# Designing a minibinder against a Clostridium LURP-one-related/scramblase family protein

The target is a LURP-one-related/scramblase family protein from Clostridium, or possibly one domain of it.

Target sequence: MKYILSENLVAISNDYKVKDTEGNLRYEIDGKISASSEKLYFKDHSGNKLFKLKKKLLSFNDSFIIEKNGEDYAEVHKKLLTPLKENFILDTPYGEIEIKGDFIDHEFEFFDEDNEKIAKVSKDLILETDKYVVDVFEFDDHALILAASIIIDLVEHDEGEE

Starting minibinder: DERKRLRRRLRRAIFRSLDGDPAADREIRDLRRQLRALPPGPDAAEHEERVARLMSFYERELAAIASGKDKAAARRRRRRRRRRQ

Co-folded model of the target and the binder:
């Protein structure tokens, strides 16, 4: 299933909507990331809160907690392979997901513990320069994959400003 | 291979069960039976550990759901008693 996301959510309003390629509303993101409040709320199309995304302030690897029902559910963090190359890890109760590719250019892929590709982020089928596609094909929790994609974009945006 | 495929199906069935699909409970039992029936192979211990993690998560979530339902039912019984007095 394909979803359309906007780049640079930090610079945009609080009322961002996630649509599929047919224009149907699927999810909504609410909140801002700032020095004093590093929380985003990830909601379904009915406005029910699915996740709270929280930056870990004392993390050296740019970690975010994905909270579900008041409990830590998943975590996104960087994994340095070499001084010039990094991946992200999405730690889930279903296993570790490794995220590889070009994060600045929105061209990366999700791999499960068996090294099977379960999702892809790309600009395929997108003519707009400020948007990208998340295609989820082998994972049931689509919202979790979308939340991880948003976190990665936020992390890479912050580093690009420095 | 068959072990990886069955484990992925188990993960999906757990997700559907926690999302409220009652048919998934039987599928989880059947998939666990099929996984236990497979002959030993390379990395069998690693696969068993990954299955155990999935089942531990599932059981914890089911207990949390049951606890929340029990608390809600107790609150409704308390409100009914107050209105009858």
């Amino acid at each position: 299933m394909k979803y359309i996301l906007s780049e640079n959510l930090v610079a945009i309003s609080n009322d961002y909507k996630v649509k599929d390629t047919e224009g149907n509303l699927r999810y909504e993101i609410d909140g801002k990331i700032s020095a004093s409040s590093e929380k985003l709320y990830f909601k379904d199309h009915s406005g029910n809160k699915l996740f709270k995304l929280k930056k870990k302030l004392l993390s050296f690897n740019d970690s975010f907690i994905i909270e579900k029902n008041g409990e830590d559910y998943a975590e996104v963090h960087k994994k340095l392979l070499t001084p010039l190359k990094e991946n992200f890890i999405l730690d889930t109760p279903y296993g570790e997901i490794e995220i590889k590719g070009d994060f600045i250019d929105h061209e990366f892929e999700f791999f499960d513990e068996d090294n099977e590709k379960i999702a892809k982020v790309s600009k395929d089928l997108i003519l707009e320069t400020d948007k990208y596609v998340v295609d989820v094909f082998e994972f049931d929790d689509h919202a979790l994959i979308l939340a991880a994609s948003i976190i990665i974009d936020l992390v890479e945006h912050d580093e690009g400003e420095e | 291979d068959e072990r990886k495929r069955l484990r992925r199906r188990l993960r999906r069935a757990i997700f559907r069960s926690l999302d409220g699909d009652p048919a998934a409970d039987r599928e989880i039992r059947d998939l666990r039976r099929q996984l236990r029936a497979l002959p030993p192979g390379p990395d069998a211990a690693e696969h068993e550990e990954r299955v155990a993690r999935l089942m531990s998560f599932y059981e914890r979530e089911l207990a949390a759901i049951a606890s929340g339902k029990d608390k809600a039912a107790a609150r409704r019984r308390r409100r009914r008693r107050r209105r009858r007095q």

All structures and binding outcomes here are computed predictions, and none has been measured.

## Step 1: R12I+F15H+F57M

Once R12I+F15H+F57M is made, the predicted interaction is weaker than for the parent, meaning the best design so far, here the starting one.

In the parent's helix 1, Arg12 forms a salt bridge with the target's Glu138 and touches its Asp140, while Phe15 lies against its Asp140 and Asp141. In helix 3, Phe57 rests on the target's Pro93 and Tyr94. The variant cannot be placed reliably. It gives up a positive charge and two phenyl rings together, so no single change can be blamed.

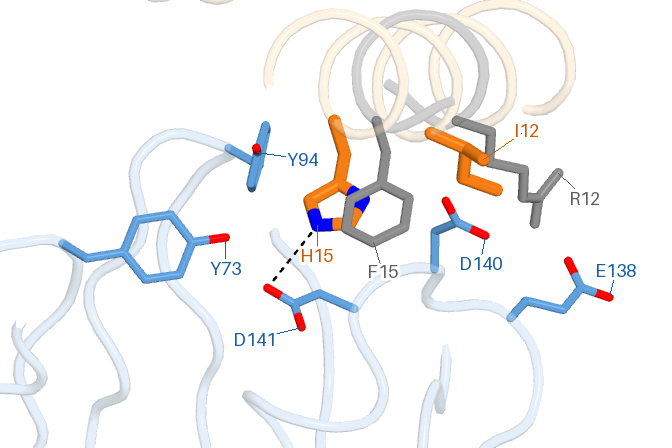
F15H and R12I near the target's Tyr94, Glu138, Asp140 and Asp141, with old side chains gray, new ones orange and target residues blue. Throughout, dashed lines are the polar contacts of just the one model drawn; the text follows the consensus of the predictions, so the two can differ.

## Step 2: F57W

As for F57W, the binder is predicted to bind better.

Trp57 keeps the contacts with the target's Pro93 and Tyr94, and the binder's Arg53 gains one with the target's Gly95. Proline and tyrosine rings are good partners for an aromatic side chain, and the broader indole probably covers them more fully. F57W is carried forward.

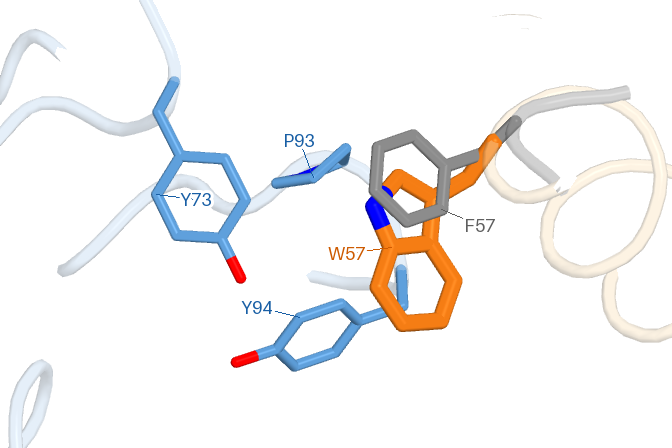
F57W beside the target's Tyr73, Pro93 and Tyr94.

## Step 3: R50K+R53K+E61A

Comparing R50K+R53K+E61A with the parent, the predicted advantage goes to the parent.

All three changes lie in helix 3. Arg50 pairs with the target's Glu113 and Asp114, whereas Lys50 keeps only Glu113. Arg53 pairs with Glu113 and touches the target's Tyr94 and Gly95, whereas Lys53 only meets its Pro93. Ala61 loses a marginal contact with the target's Lys68. The binder's Arg7 picks up a salt bridge to Glu113, evidently too little compensation. Lysine preserves charge, so arginine's wider hydrogen-bonding group may matter, although the changes are not separated here.

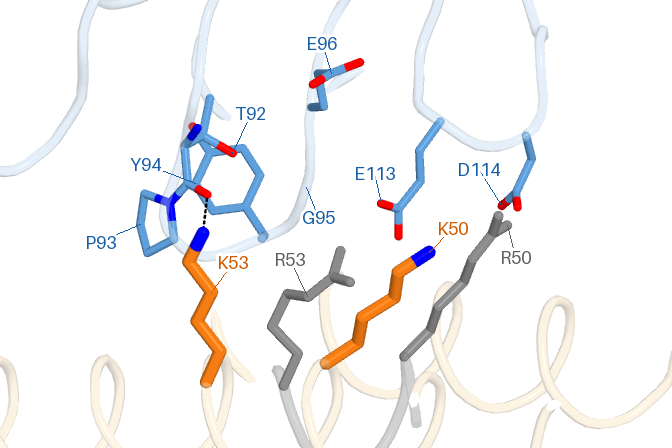
R53K and R50K with the target's Pro93, Tyr94, Gly95, Glu113 and Asp114.

## Step 4: K4G+W57I+R60K

By the model's reckoning, the K4G+W57I+R60K variant is a far weaker binder than the parent.

No dependable complex emerges. In the parent, Lys4 of helix 1 touches the target's Asp114, and Arg60 of helix 3 only grazes its Pro93. Isoleucine removes the aromatic surface at position 57, a plausible cost given step 2, but glycine could also loosen the start of helix 1.

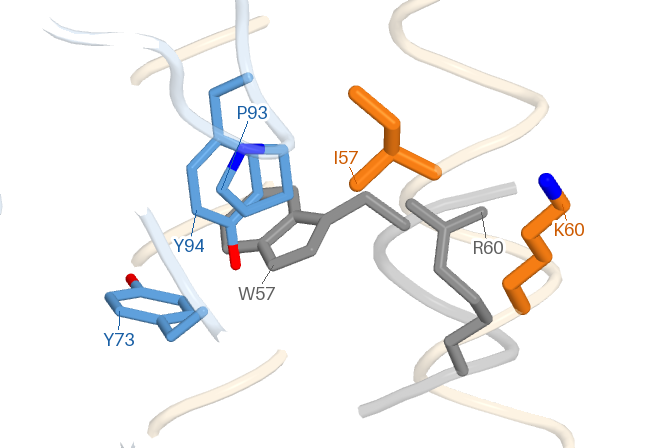
W57I and R60K near the target's Tyr73, Pro93 and Tyr94.

## Step 5: L54D

With L54D made, the predicted interaction is severely undermined.

Leu54, in helix 3, sits against the target's Tyr94, and with aspartate there the model finds no convincing arrangement. This single change replaces a nonpolar contact with a short, charged group that is costly to shield from water. Position 54 appears to need a hydrophobic side chain.

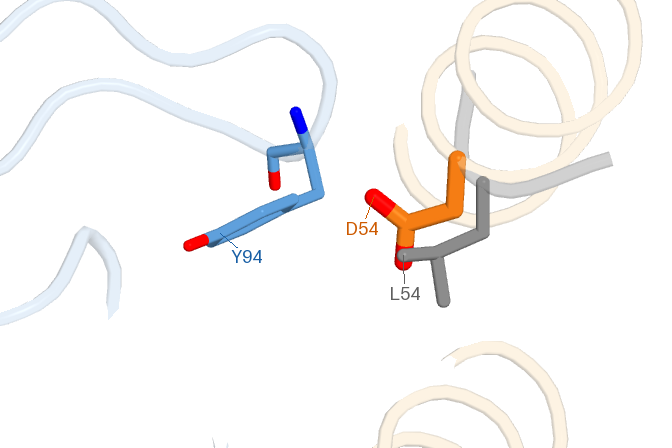
L54D, laid onto the parent's pose, beside the target's Tyr94.

## Step 6: R7N+R11N+F15Y

As for R7N+R11N+F15Y, the binder ends up with much poorer predicted binding.

These positions share one face of helix 1. In the parent, Arg7 pairs with the target's Asp114, Arg11 pairs with its Asp140 and touches its Phe139, and Phe15 meets its Tyr94, Asp140 and Asp141. The variant's placement is uncertain. Short, neutral asparagines cannot make those salt bridges, which may explain the loss, but the added hydroxyl of Tyr15 could contribute.

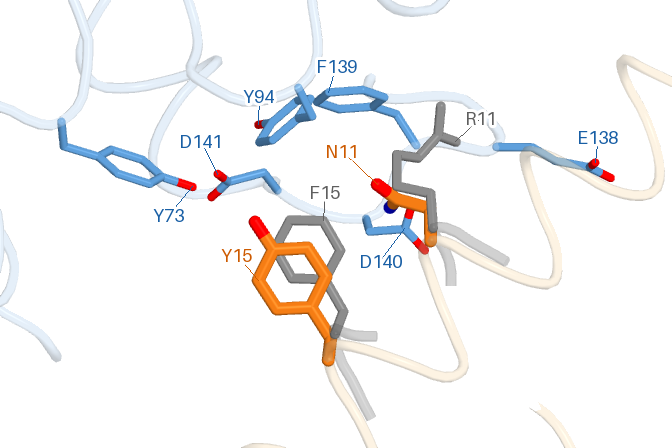
F15Y and R11N, laid onto the parent's pose, near the target's Tyr94, Phe139, Asp140 and Asp141.

## Step 7: R53L

Between R53L and the parent, predicted binding favors the parent by a wide margin.

Arg53 both lies against the target's Tyr94 and Gly95 and forms a salt bridge with its Glu113. Leucine offers nonpolar surface without the reach or charge, and the variant has no well-defined docking. Together with the lysine in step 3, this suggests that the site suits arginine's combination of shape and charge.

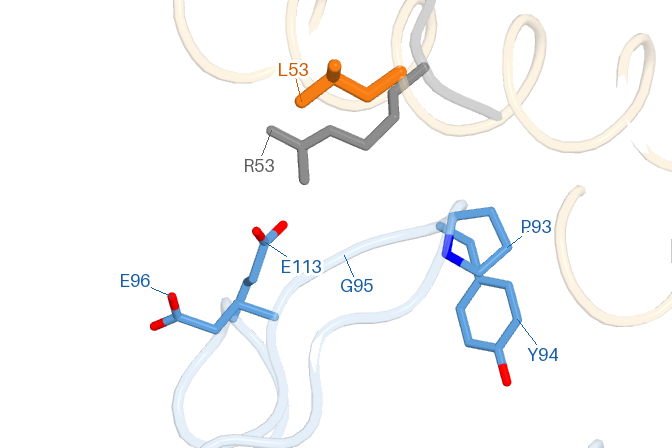
R53L, laid onto the parent's pose, near the target's Tyr94, Gly95 and Glu113.

## Step 8: R7E+R12E+R53Q+R60A

The model rates the R7E+R12E+R53Q+R60A variant a much weaker binder than the parent.

The parent's Arg7, Arg12 and Arg53 pair with the target's Asp114, Glu138 and Glu113, respectively, while Arg60 hardly reaches its Pro93. The variant, which cannot be docked with any certainty, loses four positive charges and adds two negative ones. Poor charge matching with this acidic surface is a likely cause, though each change's share is unknown.

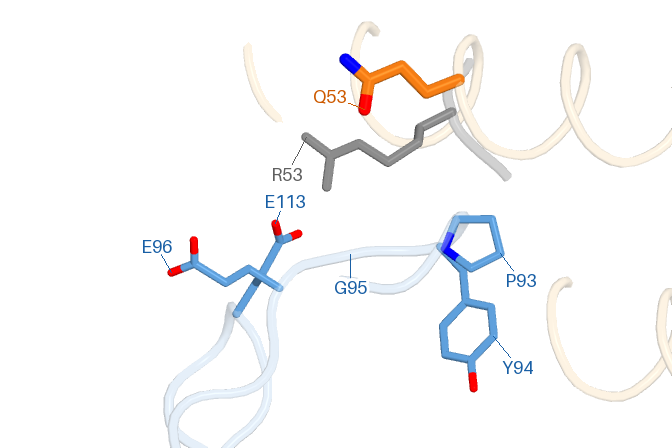
R53Q, laid onto the parent's pose, near the target's Tyr94, Gly95 and Glu113.

## Step 9: R11D

Once R11D is made, the modelled interaction is greatly weakened.

Arg11 touches the target's Phe139 and pairs with its Asp140. Aspartate is probably too short for the first contact and has the opposite charge to that needed for the second. This change alone leaves the model without a credible complex.

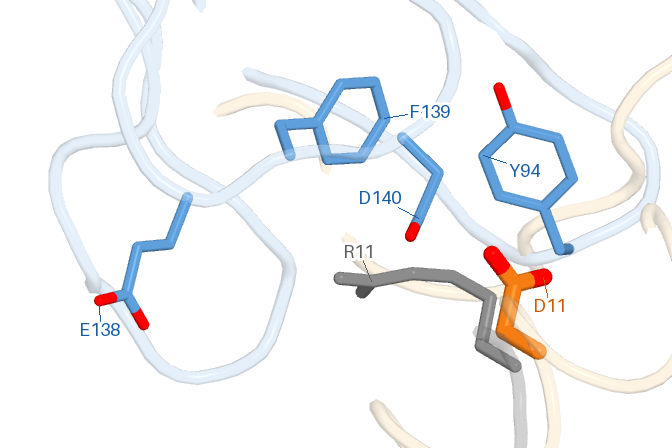
R11D, laid onto the parent's pose, near the target's Tyr94, Phe139 and Asp140.

## Step 10: R50Q

As for R50Q, the binder is expected to bind worse.

Arg50 forms salt bridges with the target's Glu113 and Asp114, but neutral Gln50 only brushes them. The complex is still predicted, so this arginine seems to strengthen the interface without being indispensable. The lysine in step 3 also fell short of engaging both acids.

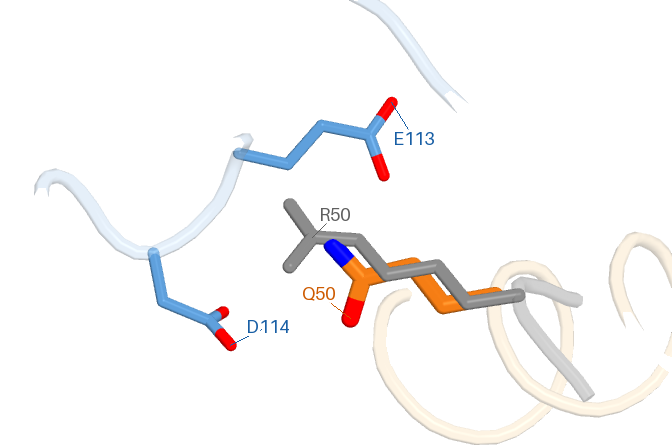
R50Q facing the target's Glu113 and Asp114.

## Step 11: A64M

Setting A64M against the parent, the predicted advantage goes to the variant.

Ala64, late in helix 3, has no consistent partner, while the longer Met64 reaches Glu71 on a target strand. Nearby, the binder's Glu61 gains a salt bridge with the target's Lys68, and the binder's loop residue Asp70 touches and hydrogen bonds to the target's Asn69. Arg53 loses its contact with the target's Gly95. The gain plausibly comes from extending the interface along this edge, and A64M is kept.

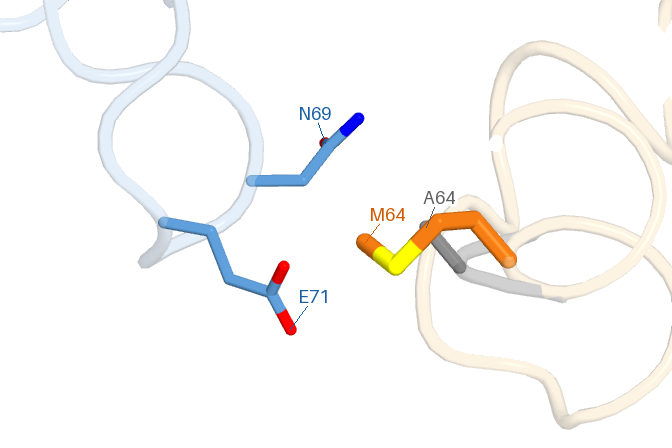
A64M near the target's Asn69 and Glu71.

## Step 12: R7E

By the model's reckoning, the R7E variant binds far more weakly than the parent.

Arg7 pairs with the target's Asp114. Glutamate would turn that attraction into repulsion, and no trustworthy placement is found. This reversal was one of the changes in step 8, and here it is enough for a large loss by itself.

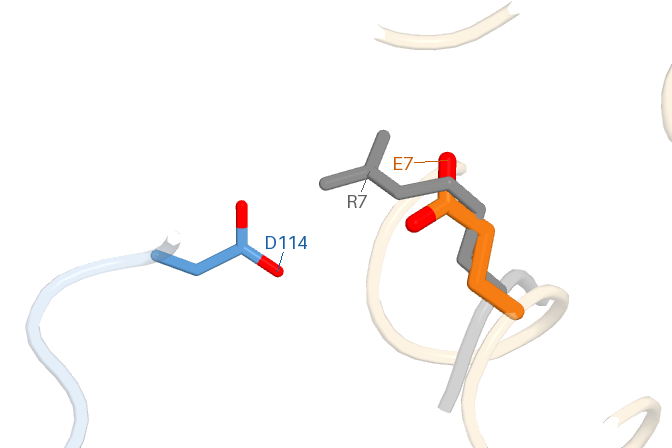
R7E, laid onto the parent's pose, beside the target's Asp114.

## Step 13: R12S+R36A+R75E+R80A

Once R12S+R36A+R75E+R80A is made, the predicted interaction is strengthened.

In this parent, Arg12 touches the target's Asp140 but no longer pairs with its Glu138. Ser12 makes a hydrogen bond to Asp140, whose carboxylate suits a hydroxyl donor. Position 36 in helix 2 and positions 75 and 80 in helix 4 make no lasting target contact before or after. The new bond may help, but its effect is not isolated. All four changes are carried forward, so not every arginine is needed against this acidic surface.

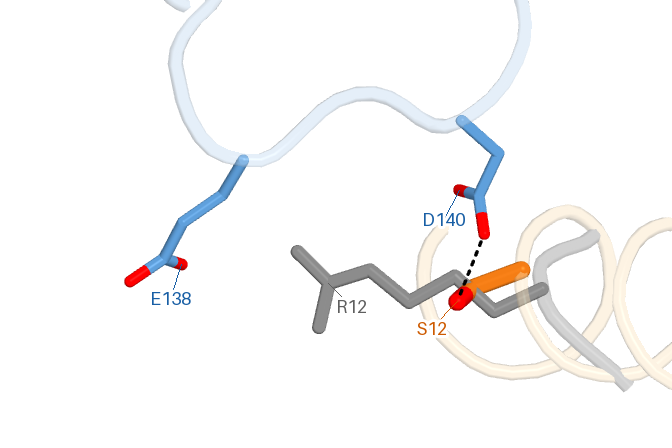
R12S near the target's Glu138 and Asp140.

## Step 14: R11D

As for R11D on the updated parent, the binder ends up far worse in predicted binding.

Arg11 now lies against the target's Tyr94 and Phe139 and pairs with its Asp112. The aspartate variant again lacks a reliable binding mode. Although the acidic partner differs from that in step 9, the same inference holds: this site favors a long, positive side chain.

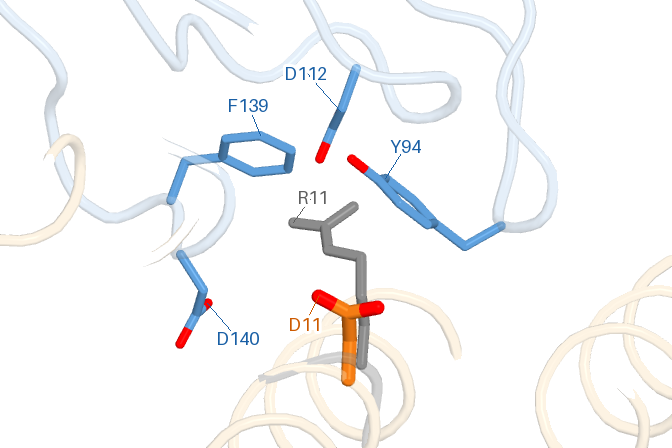
R11D, laid onto the parent's pose, near the target's Tyr94, Asp112, Phe139 and Asp140.

## Step 15: F15K

For F15K versus the parent, the prediction strongly favors the parent.

Phe15 rests against the target's Tyr94, Asp140 and Asp141. Lysine might seem a good match for two aspartates, yet the model cannot settle on a complex. The flat, nonpolar ring probably matters more than charge here. The more polar histidine and tyrosine also appeared in poorer variants, though alongside other changes.

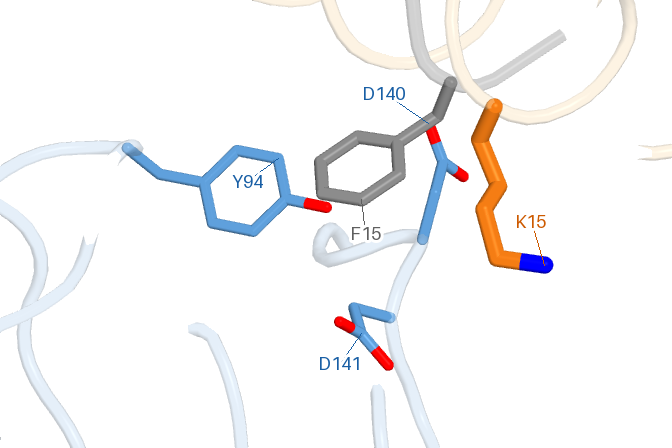
F15K beside the target's Tyr94, Asp140 and Asp141.

## Step 16: Y58H+A74Q+R78E

The model rates the Y58H+A74Q+R78E variant a stronger binder than the parent.

Position 58 in helix 3 and positions 74 and 78 in helix 4 have no persistent target partner in either design. The binder's Glu75 gains a hydrogen bond to the target's Asn48, perhaps through a small shift of helix 4. The changed residues' own contacts do not explain the improvement. All three changes are kept.

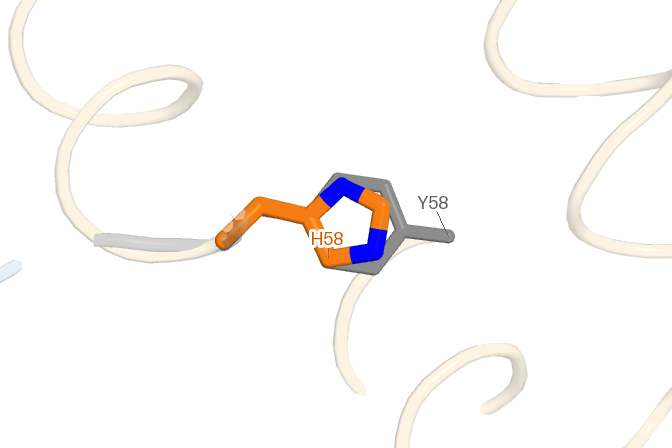
Y58H, with no target residue close enough to be drawn.

## Step 17: S12T

Once S12T is made, the predicted interaction stays about as it is in the parent.

Thr12 retains the hydrogen bond to the target's Asp140 and adds some packing against it, with no clear benefit. Either small hydroxyl side chain seems to serve, and Ser12 stays.

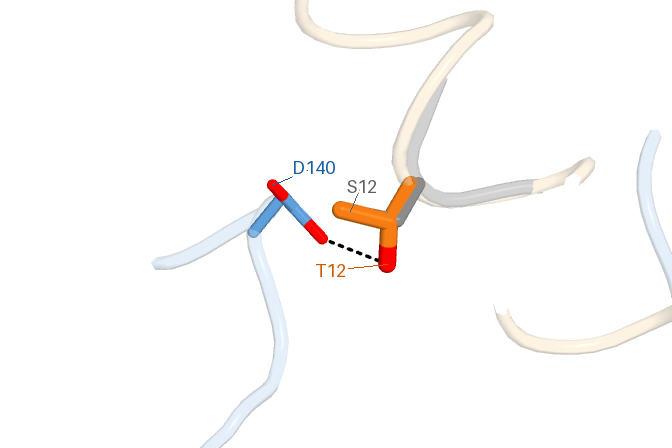
S12T beside the target's Asp140.

## The final design

The best design comes from step 16 and carries R12S+R36A+F57W+Y58H+A64M+A74Q+R75E+R78E+R80A. It is predicted to bind far better than the starting design, and the model is confident in its interface.

Final sequence: DERKRLRRRLRSAIFRSLDGDPAADREIRDLRRQLAALPPGPDAAEHEERVARLMSWHERELAMIASGKDKAAQERRERARRRRQ

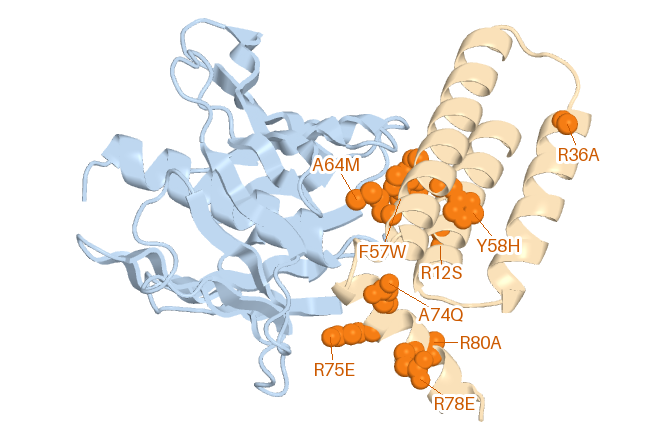
The final complex, with the target pale blue, the binder pale orange and side chains that differ from the start as orange spheres.

## What this target wants

The predictions favor nonpolar packing around the target's Tyr94. The binder supplies it with Phe15, Leu54 and Trp57, the last also covering the target's Pro93. Tryptophan does better than phenylalanine at position 57.

Beside this cluster, the target's acidic loop of Asp112, Glu113 and Asp114 favors arginine. Single changes support the binder's Arg7, Arg11, Arg50 and Arg53. Its Arg8 also pairs with Asp114 but is never varied. At binder position 12, serine or threonine suffices to hydrogen bond with the target's Asp140.

At the edge, methionine is favored over alanine at binder position 64, finally resting against the target's Asn69. Around it, the binder's Arg60, Glu61, Asp70 and Glu75 make polar contacts with the target's Glu71, Lys68, Asn69 and Asn48, respectively, though their separate value is untested.

The predictions argue against acids at binder positions 7, 11 and 54, lysine at 15, and neutral replacements for Arg50 or Arg53. Positive charge appears most useful where it meets a target carboxylate, while several arginines without a target partner can be given up.